A tyrosine, its ring set beside an aspartate on a helix, marks the site studied here on a DUF4142 domain-containing protein from Pontibacter. A 66-residue minibinder is modelled against it. Every verdict on binding rests on a computed assessment of a predicted structure, not on measurement.

Target sequence: MFTDKIRAIALGSVLLLLPACENRTSDYKTTEITYTLDRHEPSLMFWDYAASTSMLQQQLGKLAIQKTTDSLIHTYADSALLIHSKALQRLRIIAGKYKRVQLPDSLTGSDKEMVEEFEALQGEDFESRYLEYITLTHKAQLSRYRETMHETDDPSLRQWLTTMQARISNQLQLYAQADSVKEEE

Starting binder: SDEQLRTVGAQMSETERTYVKLLFDLVMAKKEAKKDQEVIRANQEGMATLEAIFAALKAEEARLLQ

Backbone model:
């Protein structure tokens, strides 16, 4: 139940759950063209979100690599660090084609506070909270990127989105399997 | 303007990321049993407030794109 609400909200179901969704649908009346074309440009929210969330995963992954003695957590942190570092490098290149786009270059606000919270944690408290948090943030990223696929026809960005959705989906399956094993014990 | 659109976009991004942090705090408070009912309630209220803020930001984004 919460997972469905999270995905609905993260996918822009906040955009669709609102009573205003009917008004927004009316604003787009009759312009649903063929399913083969997406003529929208992504919201500037997407660029900020994609860069910010990948920088967060880089920072948390680096921190987890330093702090953990659990080999499974270490593997997840290594994978997240690699996935999101490559994602950022490629995103910066793609974003260079868009004159309105300015990517953040550092963590701010709640993300910076979150890294500071994890810096204060140790041992199993760190590891269990890290796994839960990367699960929730990756679910949110996946949902956002699925919505963004409907907002662009840029082949480079669509390839980035498709790659990220596949990589994040694979990571989420691994995270879920780890939780199931722990619950059985 | 482009600067206004960038500002609204950044605020929408921060709102969505903060929502996930509050959800995380809620999930962890529930796992730590009922001693944290005040934390659970506060995070639920914060999440509802962020939903309203995001809706307002989305409407402003639409206005700026016209």
């Amino acid at each position: 139940m919460f997972t469905d609400k999270i995905r609905a909200i993260a996918l822009g179901s906040v955009l669709l759950l609102l009573p205003a969704c009917e008004n927004r649908t009316s604003d787009y009346k009759t312009t649903e063209i063929t399913y083969t074309l997406d003529r929208h440009e992504p919201s500037l929210m997407f660029w900020d979100y994609a860069a910010s969330t990948s920088m967060l995963q880089q920072q948390l992954g680096k921190l987890a690599i330093q702090k953990t003695t659990d080999s499974l957590i270490h593997t997840y942190a290594d994978s997240a660090l690699l996935i999101h570092s490559k994602a950022l490098q490629r995103l910066r290149i793609i974003a260079g084609k868009y004159k309105r786009v300015q990517l953040p270059d550092s963590l701010t606000g709640s993300d910076k506070e979150m890294v500071e919270e994890f810096e204060a944690l140790q041992g199993e408290d760190f590891e269990s909270r890290y796994l839960e948090y990367i699960t929730l943030t990756h679910k949110a990223q996946l949902s956002r990127y699925r919505e963004t696929m409907h907002e662009t026809d840029d082949p480079s960005l669509r390839q980035w989105l498709t790659t990220m959705q596949a990589r994040i989906s694979n990571q989420l399956q691994l995270y879920a399997q780890a939780d199931s094993v722990k619950e059985e014990e | 303007s482009d600067e206004q659109l960038r500002t609204v976009g950044a605020q929408m991004s921060e709102t969505e990321r903060t929502y996930v942090k509050l959800l995380f705090d809620l999930v962890m408070a529930k796992k730590e049993a009922k001693k944290d009912q005040e934390v659970i309630r506060a995070n639920q209220e914060g999440m509802a407030t962020l939903e309203a803020i995001f809706a307002a930001l989305k409407a402003e984004e639409a206005r700026l794109l016209q």

The binder's first helix supplies most of the interface. Each step mutates the working design, the best binder so far, and is compared with it.

What happens with p.Tyr19Phe and p.Phe24Met in the first helix? Predicted binding is reduced. Position 19 has no lasting target contact with either ring. Phe24 lies against the target's Met114, Arg129, Glu132, Tyr133 and Leu136, whereas methionine misses Met114 and Leu136 as the binder shifts. A flexible chain probably fills this patch less well than a flat ring, though neither mutation is tested alone.

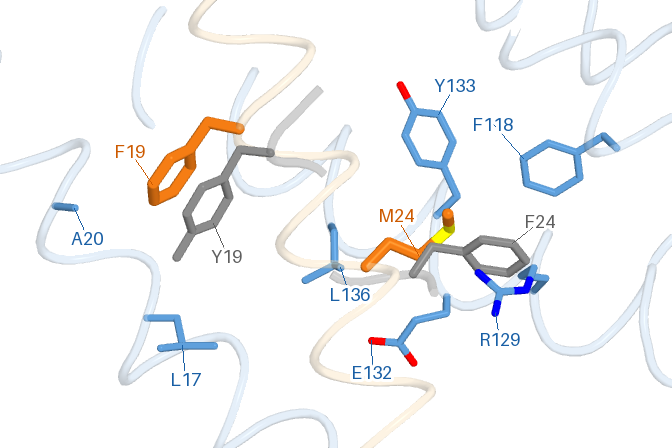
The mutations p.Tyr19Phe and p.Phe24Met, with old side chains gray, new ones orange, and target residues including Arg129, Tyr133 and Leu136 blue. The close-ups each come from a single predicted structure, whose polar contacts are dashed; a bond that most other predictions lack is treated as absent in the text.

How do p.Leu5Ala and p.Tyr19Leu fare on the same helix? Predicted binding is essentially unchanged. Leu5 only grazes the target's Leu44 and Arg100, alanine still brushes Leu44, and position 19 again has no stable partner. Both positions appear peripheral.

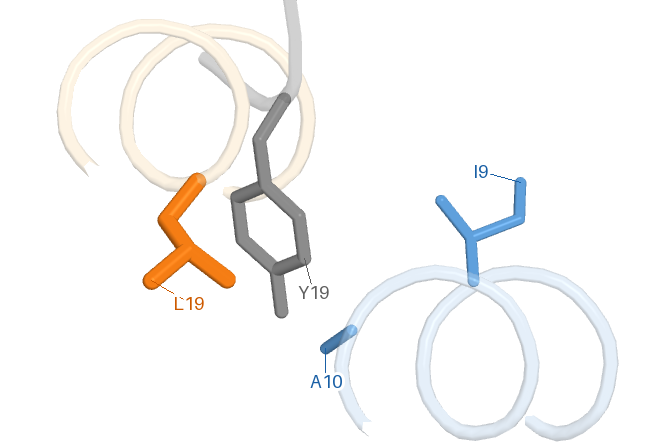
The mutation p.Tyr19Leu near target Ile9 and Ala10.

What about p.Lys21Arg with p.Leu23Glu, midway along this helix? By the model, the binder is about as likely to bind as before. Arginine keeps lysine's positive charge, its contact with target Met114 and its salt bridge to target Glu117. Glu23 still rests against target Leu136, perhaps using the nonpolar stem of its side chain.

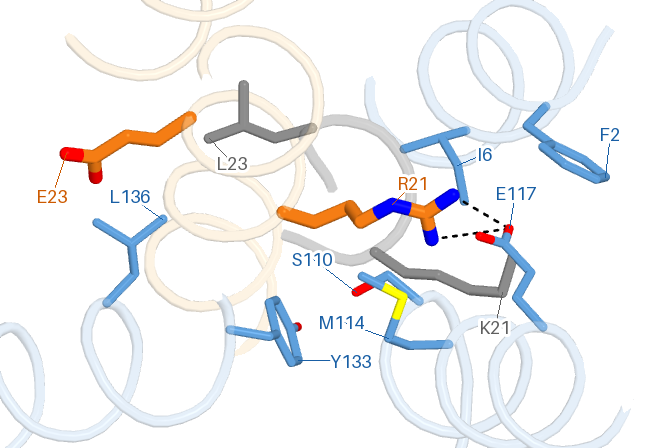
The mutations p.Lys21Arg and p.Leu23Glu with target Met114, Glu117 and Leu136.

What follows from p.Ser13Trp and p.Phe24Ala, both in the first helix? Predicted binding is sharply reduced, and the model cannot place the binder reliably. Ser13 had nestled against the target's Asp48 and Tyr49, hydrogen-bonding to the former and to the backbone of the latter. Tryptophan may be too large there, while alanine removes the broad contact surface of Phe24. Either could be responsible.

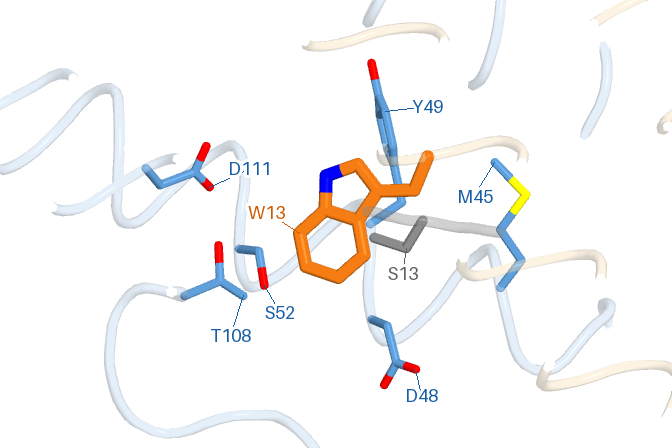
The mutation p.Ser13Trp with target Asp48, Tyr49 and Ser52.

Do p.Met12Leu and p.Lys31Arg alter the picture? Predicted binding stays level. Leucine takes over methionine's hydrophobic contact with target Met45, and arginine, at the end of the first helix, preserves the salt bridge to target Glu132. Each retains the chemistry of the residue it replaces.

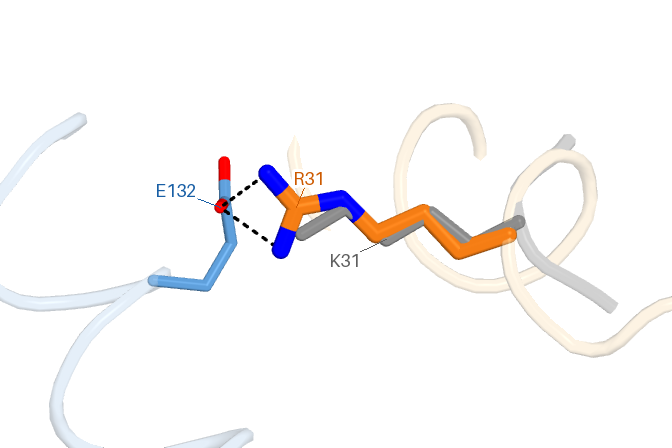
The mutation p.Lys31Arg with target Glu132, the old binder overlaid on the new pose.

How does the second helix respond to p.Phe54Tyr and p.Ala59Glu? The model finds binding about equally likely. Tyr54 keeps the ring against target Met45 and adds a hydrogen bond to target Arg144, with no evident net benefit. Position 59 makes no sustained target contact before or after.

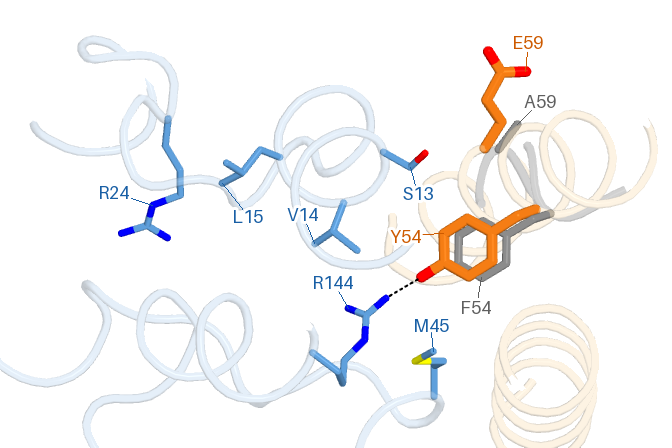
The mutations p.Phe54Tyr and p.Ala59Glu, with target residues including Met45 and Arg144.

What comes of p.Met12Asn and p.Glu16Tyr, a turn apart in the first helix? The design is far less likely to bind, by the model. Asn12 still touches target Met45, but offers a polar amide to a greasy side chain. Glu16 had contacted the target's Met45 and Tyr49 and formed a salt bridge with Arg144; tyrosine retains only the Tyr49 contact. The binder shifts, and its Arg6 loses target Leu44 and Arg100. The missing charge pair plausibly contributes.

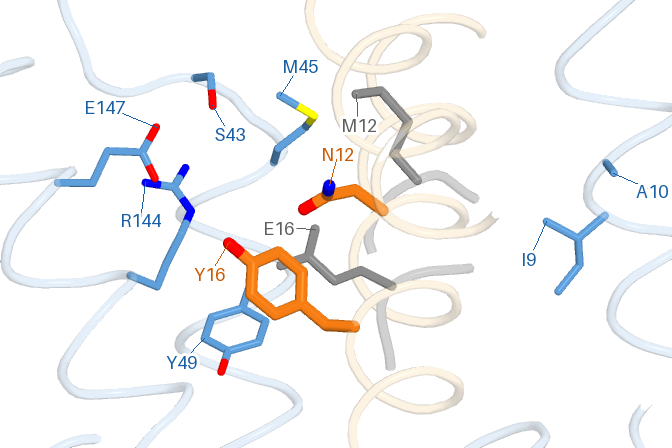
The mutations p.Met12Asn and p.Glu16Tyr with target Met45, Tyr49 and Arg144.

And p.Glu16Arg with p.Phe54Val, one on each helix? Predicted binding falls. Arg16 keeps contact with the target's Met45 and Tyr49, but brings a positive charge up to Arg144 where a salt bridge stood. The smaller Val54 no longer holds target Met45. Repulsion and lost packing are both reasonable explanations.

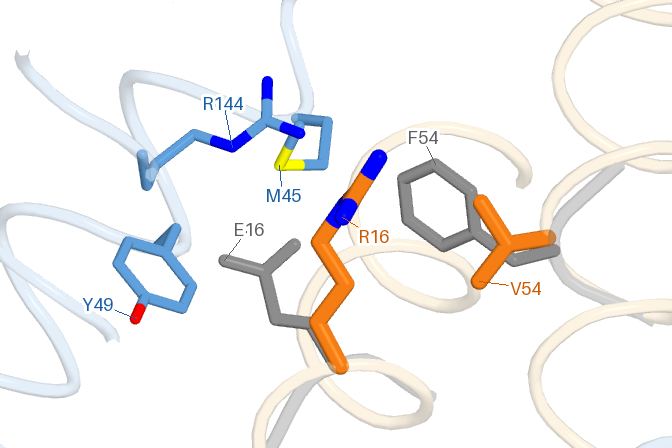
The mutations p.Glu16Arg and p.Phe54Val with target Met45, Tyr49 and Arg144, the old binder overlaid on the new pose.

Where do p.Glu14Leu and p.Leu23Glu leave the design? Predicted binding is much the same. Glu14, in the first helix, hydrogen-bonds to the side chain and backbone of target Ser110, which leucine merely skims. Glu23 again stays against target Leu136. The Ser110 bonds seem dispensable here, possibly because water competes for them.

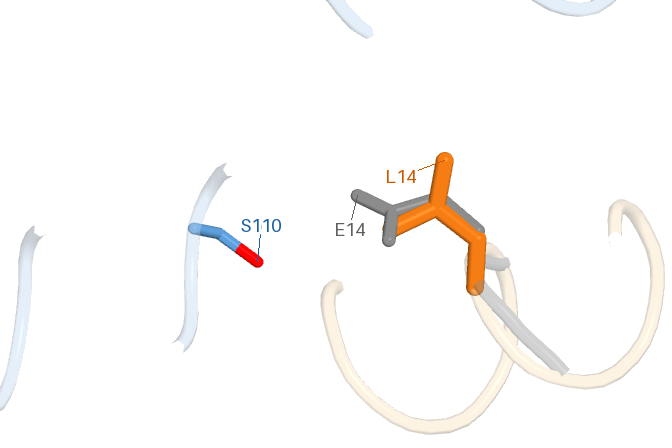
The mutation p.Glu14Leu with target Ser110, the old binder overlaid on the new pose.

What does p.Phe24Met do alongside p.Lys31Ala? The binder is less likely to bind, by the model. Met24 now reaches target Phe118 and keeps Leu136, but again lacks Met114. Ala31 gives up the salt bridge to target Glu132. Both designs carrying Met24 lose ground, which suggests a preference for a ring without isolating it.

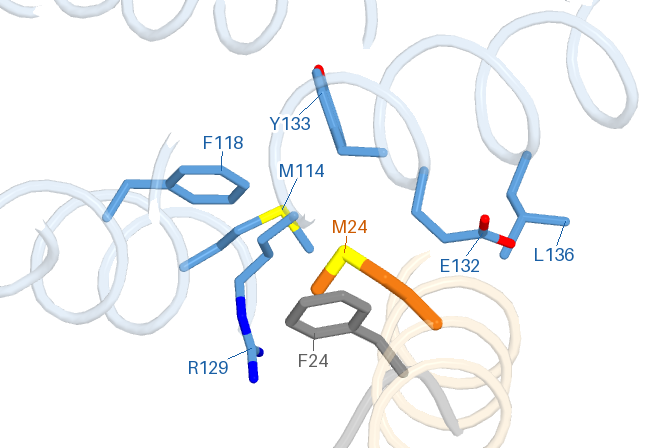
The mutation p.Phe24Met with target Met114, Phe118, Tyr133 and Leu136.

What is the effect of p.Arg17Leu and p.Lys31His, in the middle and at the end of the first helix? Predicted binding is greatly improved, and this becomes the working design. Arg17 had formed salt bridges with the target's Asp48 and Asp111 and touched Tyr49, Ser52 and Thr53. Leucine simply lies against Tyr49 and Asp111, while His31 lets go of target Glu132. Leucine does suit an aromatic neighbour, but these mostly lost contacts do not explain the gain, and neither mutation can be credited alone.

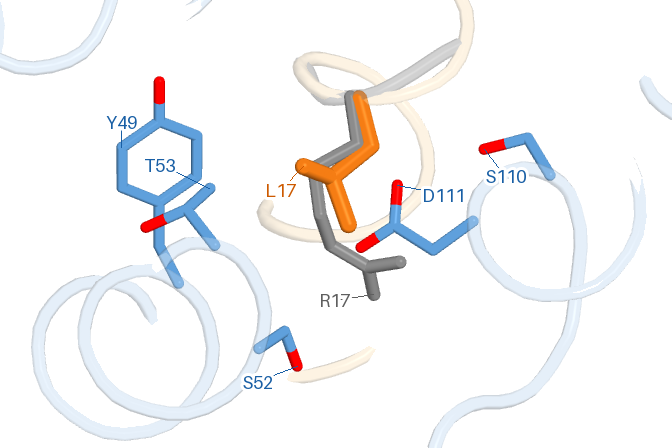
The mutation p.Arg17Leu with target Tyr49, Ser52, Thr53 and Asp111, the old binder overlaid on the new pose.

How does this design take p.Leu17Asn and its neighbour p.Thr18Lys? Predicted binding drops steeply. Asn17 hydrogen-bonds to target Asp111 but leaves Tyr49, while Lys18, like threonine, only brushes target Ser110. Position 17 may need enough nonpolar length to cover the tyrosine, which leucine and arginine both have.

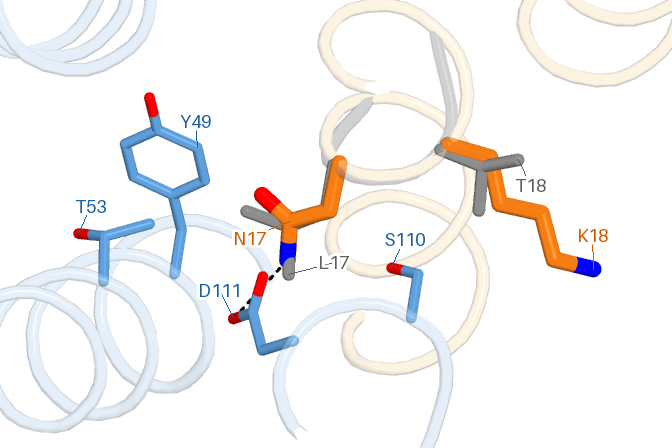
The mutations p.Leu17Asn and p.Thr18Lys with target Tyr49, Ser110 and Asp111, the old binder overlaid on the new pose.

What about p.Ser13Tyr with p.Asp25Met, further along the same helix? By the model, binding becomes far less likely. Tyr13 touches the target's Asp48, Tyr49 and Ser52 and hydrogen-bonds to Asp111, but serine's hydrogen bonds vanish and binder Leu17 comes off Tyr49. Met25 has no lasting contact, although it removes a negative charge from beside target Glu117. As with tryptophan, crowding at position 13 is the likely trouble.

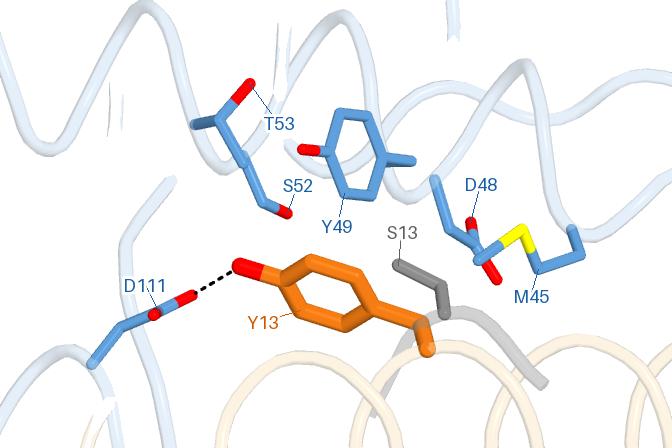
The mutation p.Ser13Tyr with target Asp48, Tyr49, Ser52 and Asp111.

How do p.Arg6Lys and p.Val27Thr, toward opposite ends of this helix, perform? Predicted binding is greatly reduced. Arg6 had lain against the target's Leu44 and Gln102 and hydrogen-bonded to the backbone of Arg100; lysine only touches Arg100. Thr27 keeps valine's contact with target Glu132. Arginine's broad, hydrogen-bonding tip may matter beyond its charge, though the added polarity at 27 could also cost.

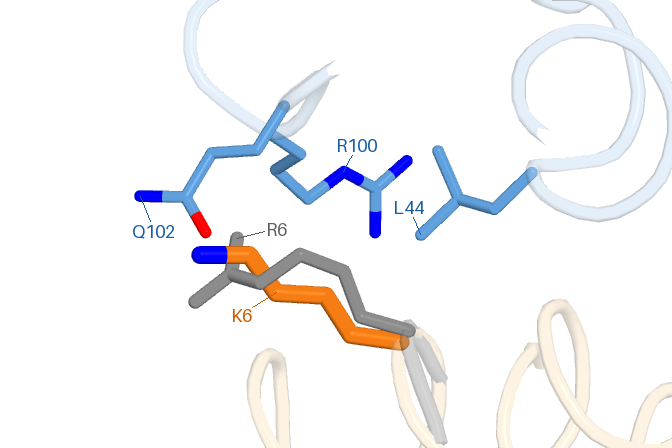
The mutation p.Arg6Lys with target Leu44, Arg100 and Gln102, the old binder overlaid on the new pose.

What happens when p.Leu17Arg is combined with p.Asp25Arg? The binder is more likely to bind, by the model, and both mutations join His31 in the working design. The restored Arg17 regains its salt bridges to the target's Asp48 and Asp111. Arg25 turns a like-charge encounter with target Glu117 into a salt bridge, and binder Lys21 switches from Glu117 to target Glu113. Better charge matching along this acidic stretch probably helps. Arginine's return also cautions against crediting leucine for the earlier gain.

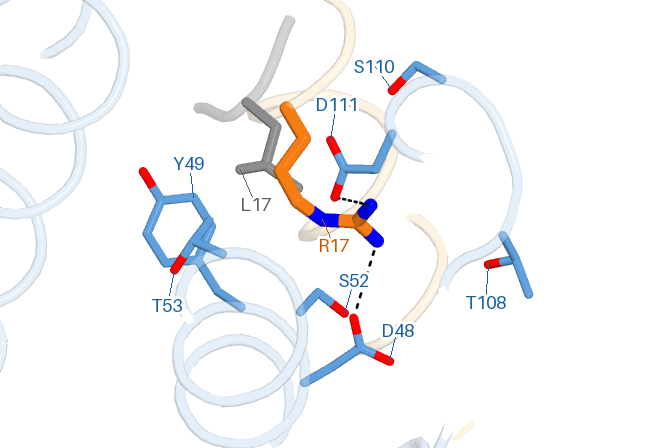
The mutation p.Leu17Arg with target Asp48, Tyr49 and Asp111.

Do p.Glu16Asp and p.Phe24Tyr make a difference? Predicted binding is about unchanged. The shorter Asp16 loses target Tyr49 but keeps Met45 and the Arg144 salt bridge. Tyr24 loses target Leu136 and adds a hydrogen bond to Arg129. Retaining the acid and the ring appears sufficient.

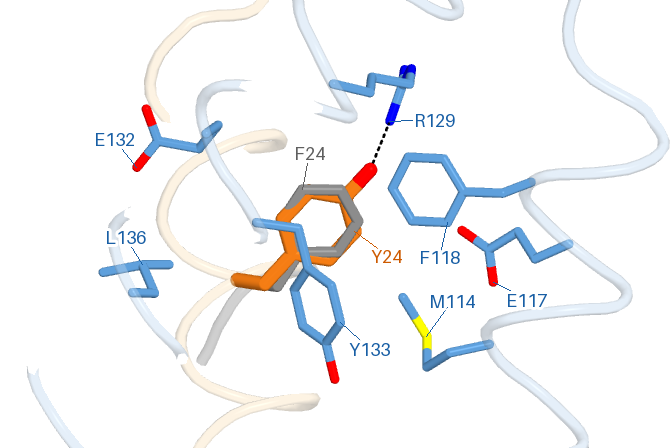
The mutation p.Phe24Tyr with target Met114, Arg129, Tyr133 and Leu136.

And if p.Phe24Tyr comes with the adjacent p.Arg25Tyr? The model sees little change in the likelihood of binding. Tyr24 keeps all of phenylalanine's partners and again bonds to target Arg129. Tyr25 replaces the salt bridge to target Glu117 with packing and a hydrogen bond, so a neutral donor apparently serves too.

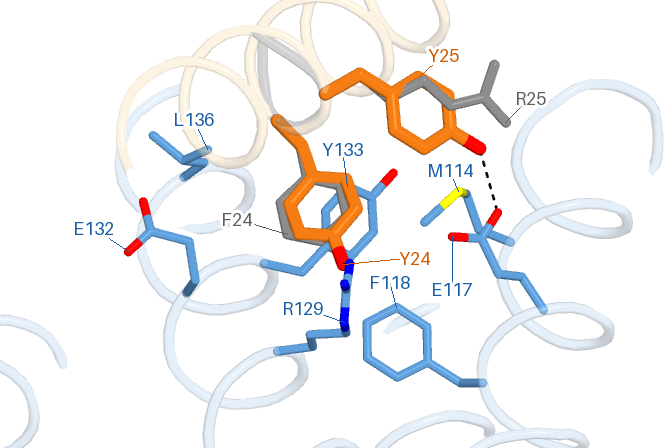
The mutations p.Phe24Tyr and p.Arg25Tyr with target Glu117, Arg129 and Tyr133, the old binder overlaid on the new pose.

What do p.Asp2Trp and p.Leu23Phe bring to the first helix? Predicted binding holds steady. Trp2 forfeits aspartate's salt bridge to target Arg100 but still leans against it, as aromatic rings often do with arginine. Phe23 maintains the contact with target Leu136. Both positions seem accommodating.

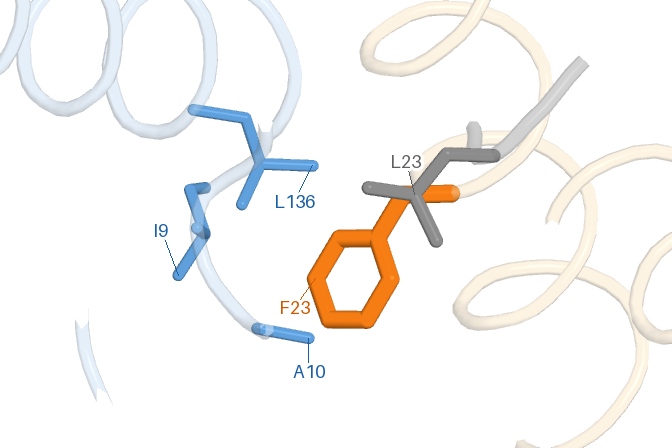
The mutation p.Leu23Phe with target Ile9, Ala10 and Leu136.

The best design overall comes from the p.Leu17Arg and p.Asp25Arg step. It differs from the start only by p.Asp25Arg and p.Lys31His, has a confidently modelled interface, and is predicted to be far more likely to bind.

Its sequence: SDEQLRTVGAQMSETERTYVKLLFRLVMAKHEAKKDQEVIRANQEGMATLEAIFAALKAEEARLLQ

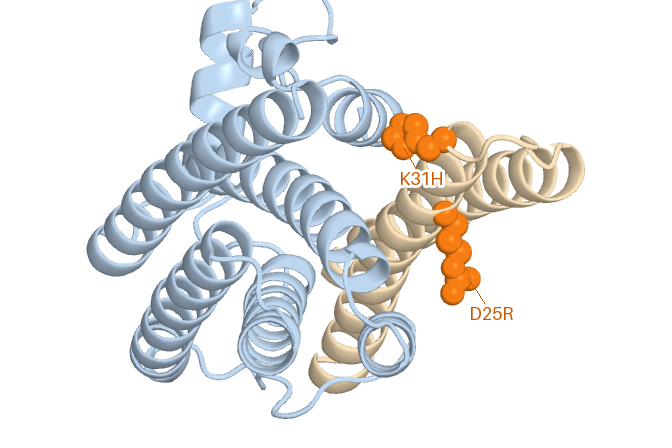
The final complex, target pale blue and binder pale orange, with the changed side chains Arg25 and His31 as orange spheres.

What does this target want from a binder? Since the mutations come in pairs, the answer is inferred. The predictions favor a helix with arginine at 6 reaching the target's Arg100 backbone, a small serine at 13 beside Asp48 and Tyr49, an acid at 16 facing Arg144, and arginine or leucine at 17 covering Tyr49. Further along, they favor phenylalanine or tyrosine at 24 against the target's Met114 and Tyr133, and arginine or tyrosine at 25 for Glu117. Hydrophobic side chains at 12 and 54 suit target Met45. Histidine at 31 belongs to the best design, for reasons the contacts leave open, while binder positions 2, 5, 14, 19 and 23 look tolerant.

The predictions argue against bulky rings at 13, losing the acid at 16, short polar residues at 12 or 17, lysine at 6, losing the ring at 24, and a negative charge facing the target's Glu117.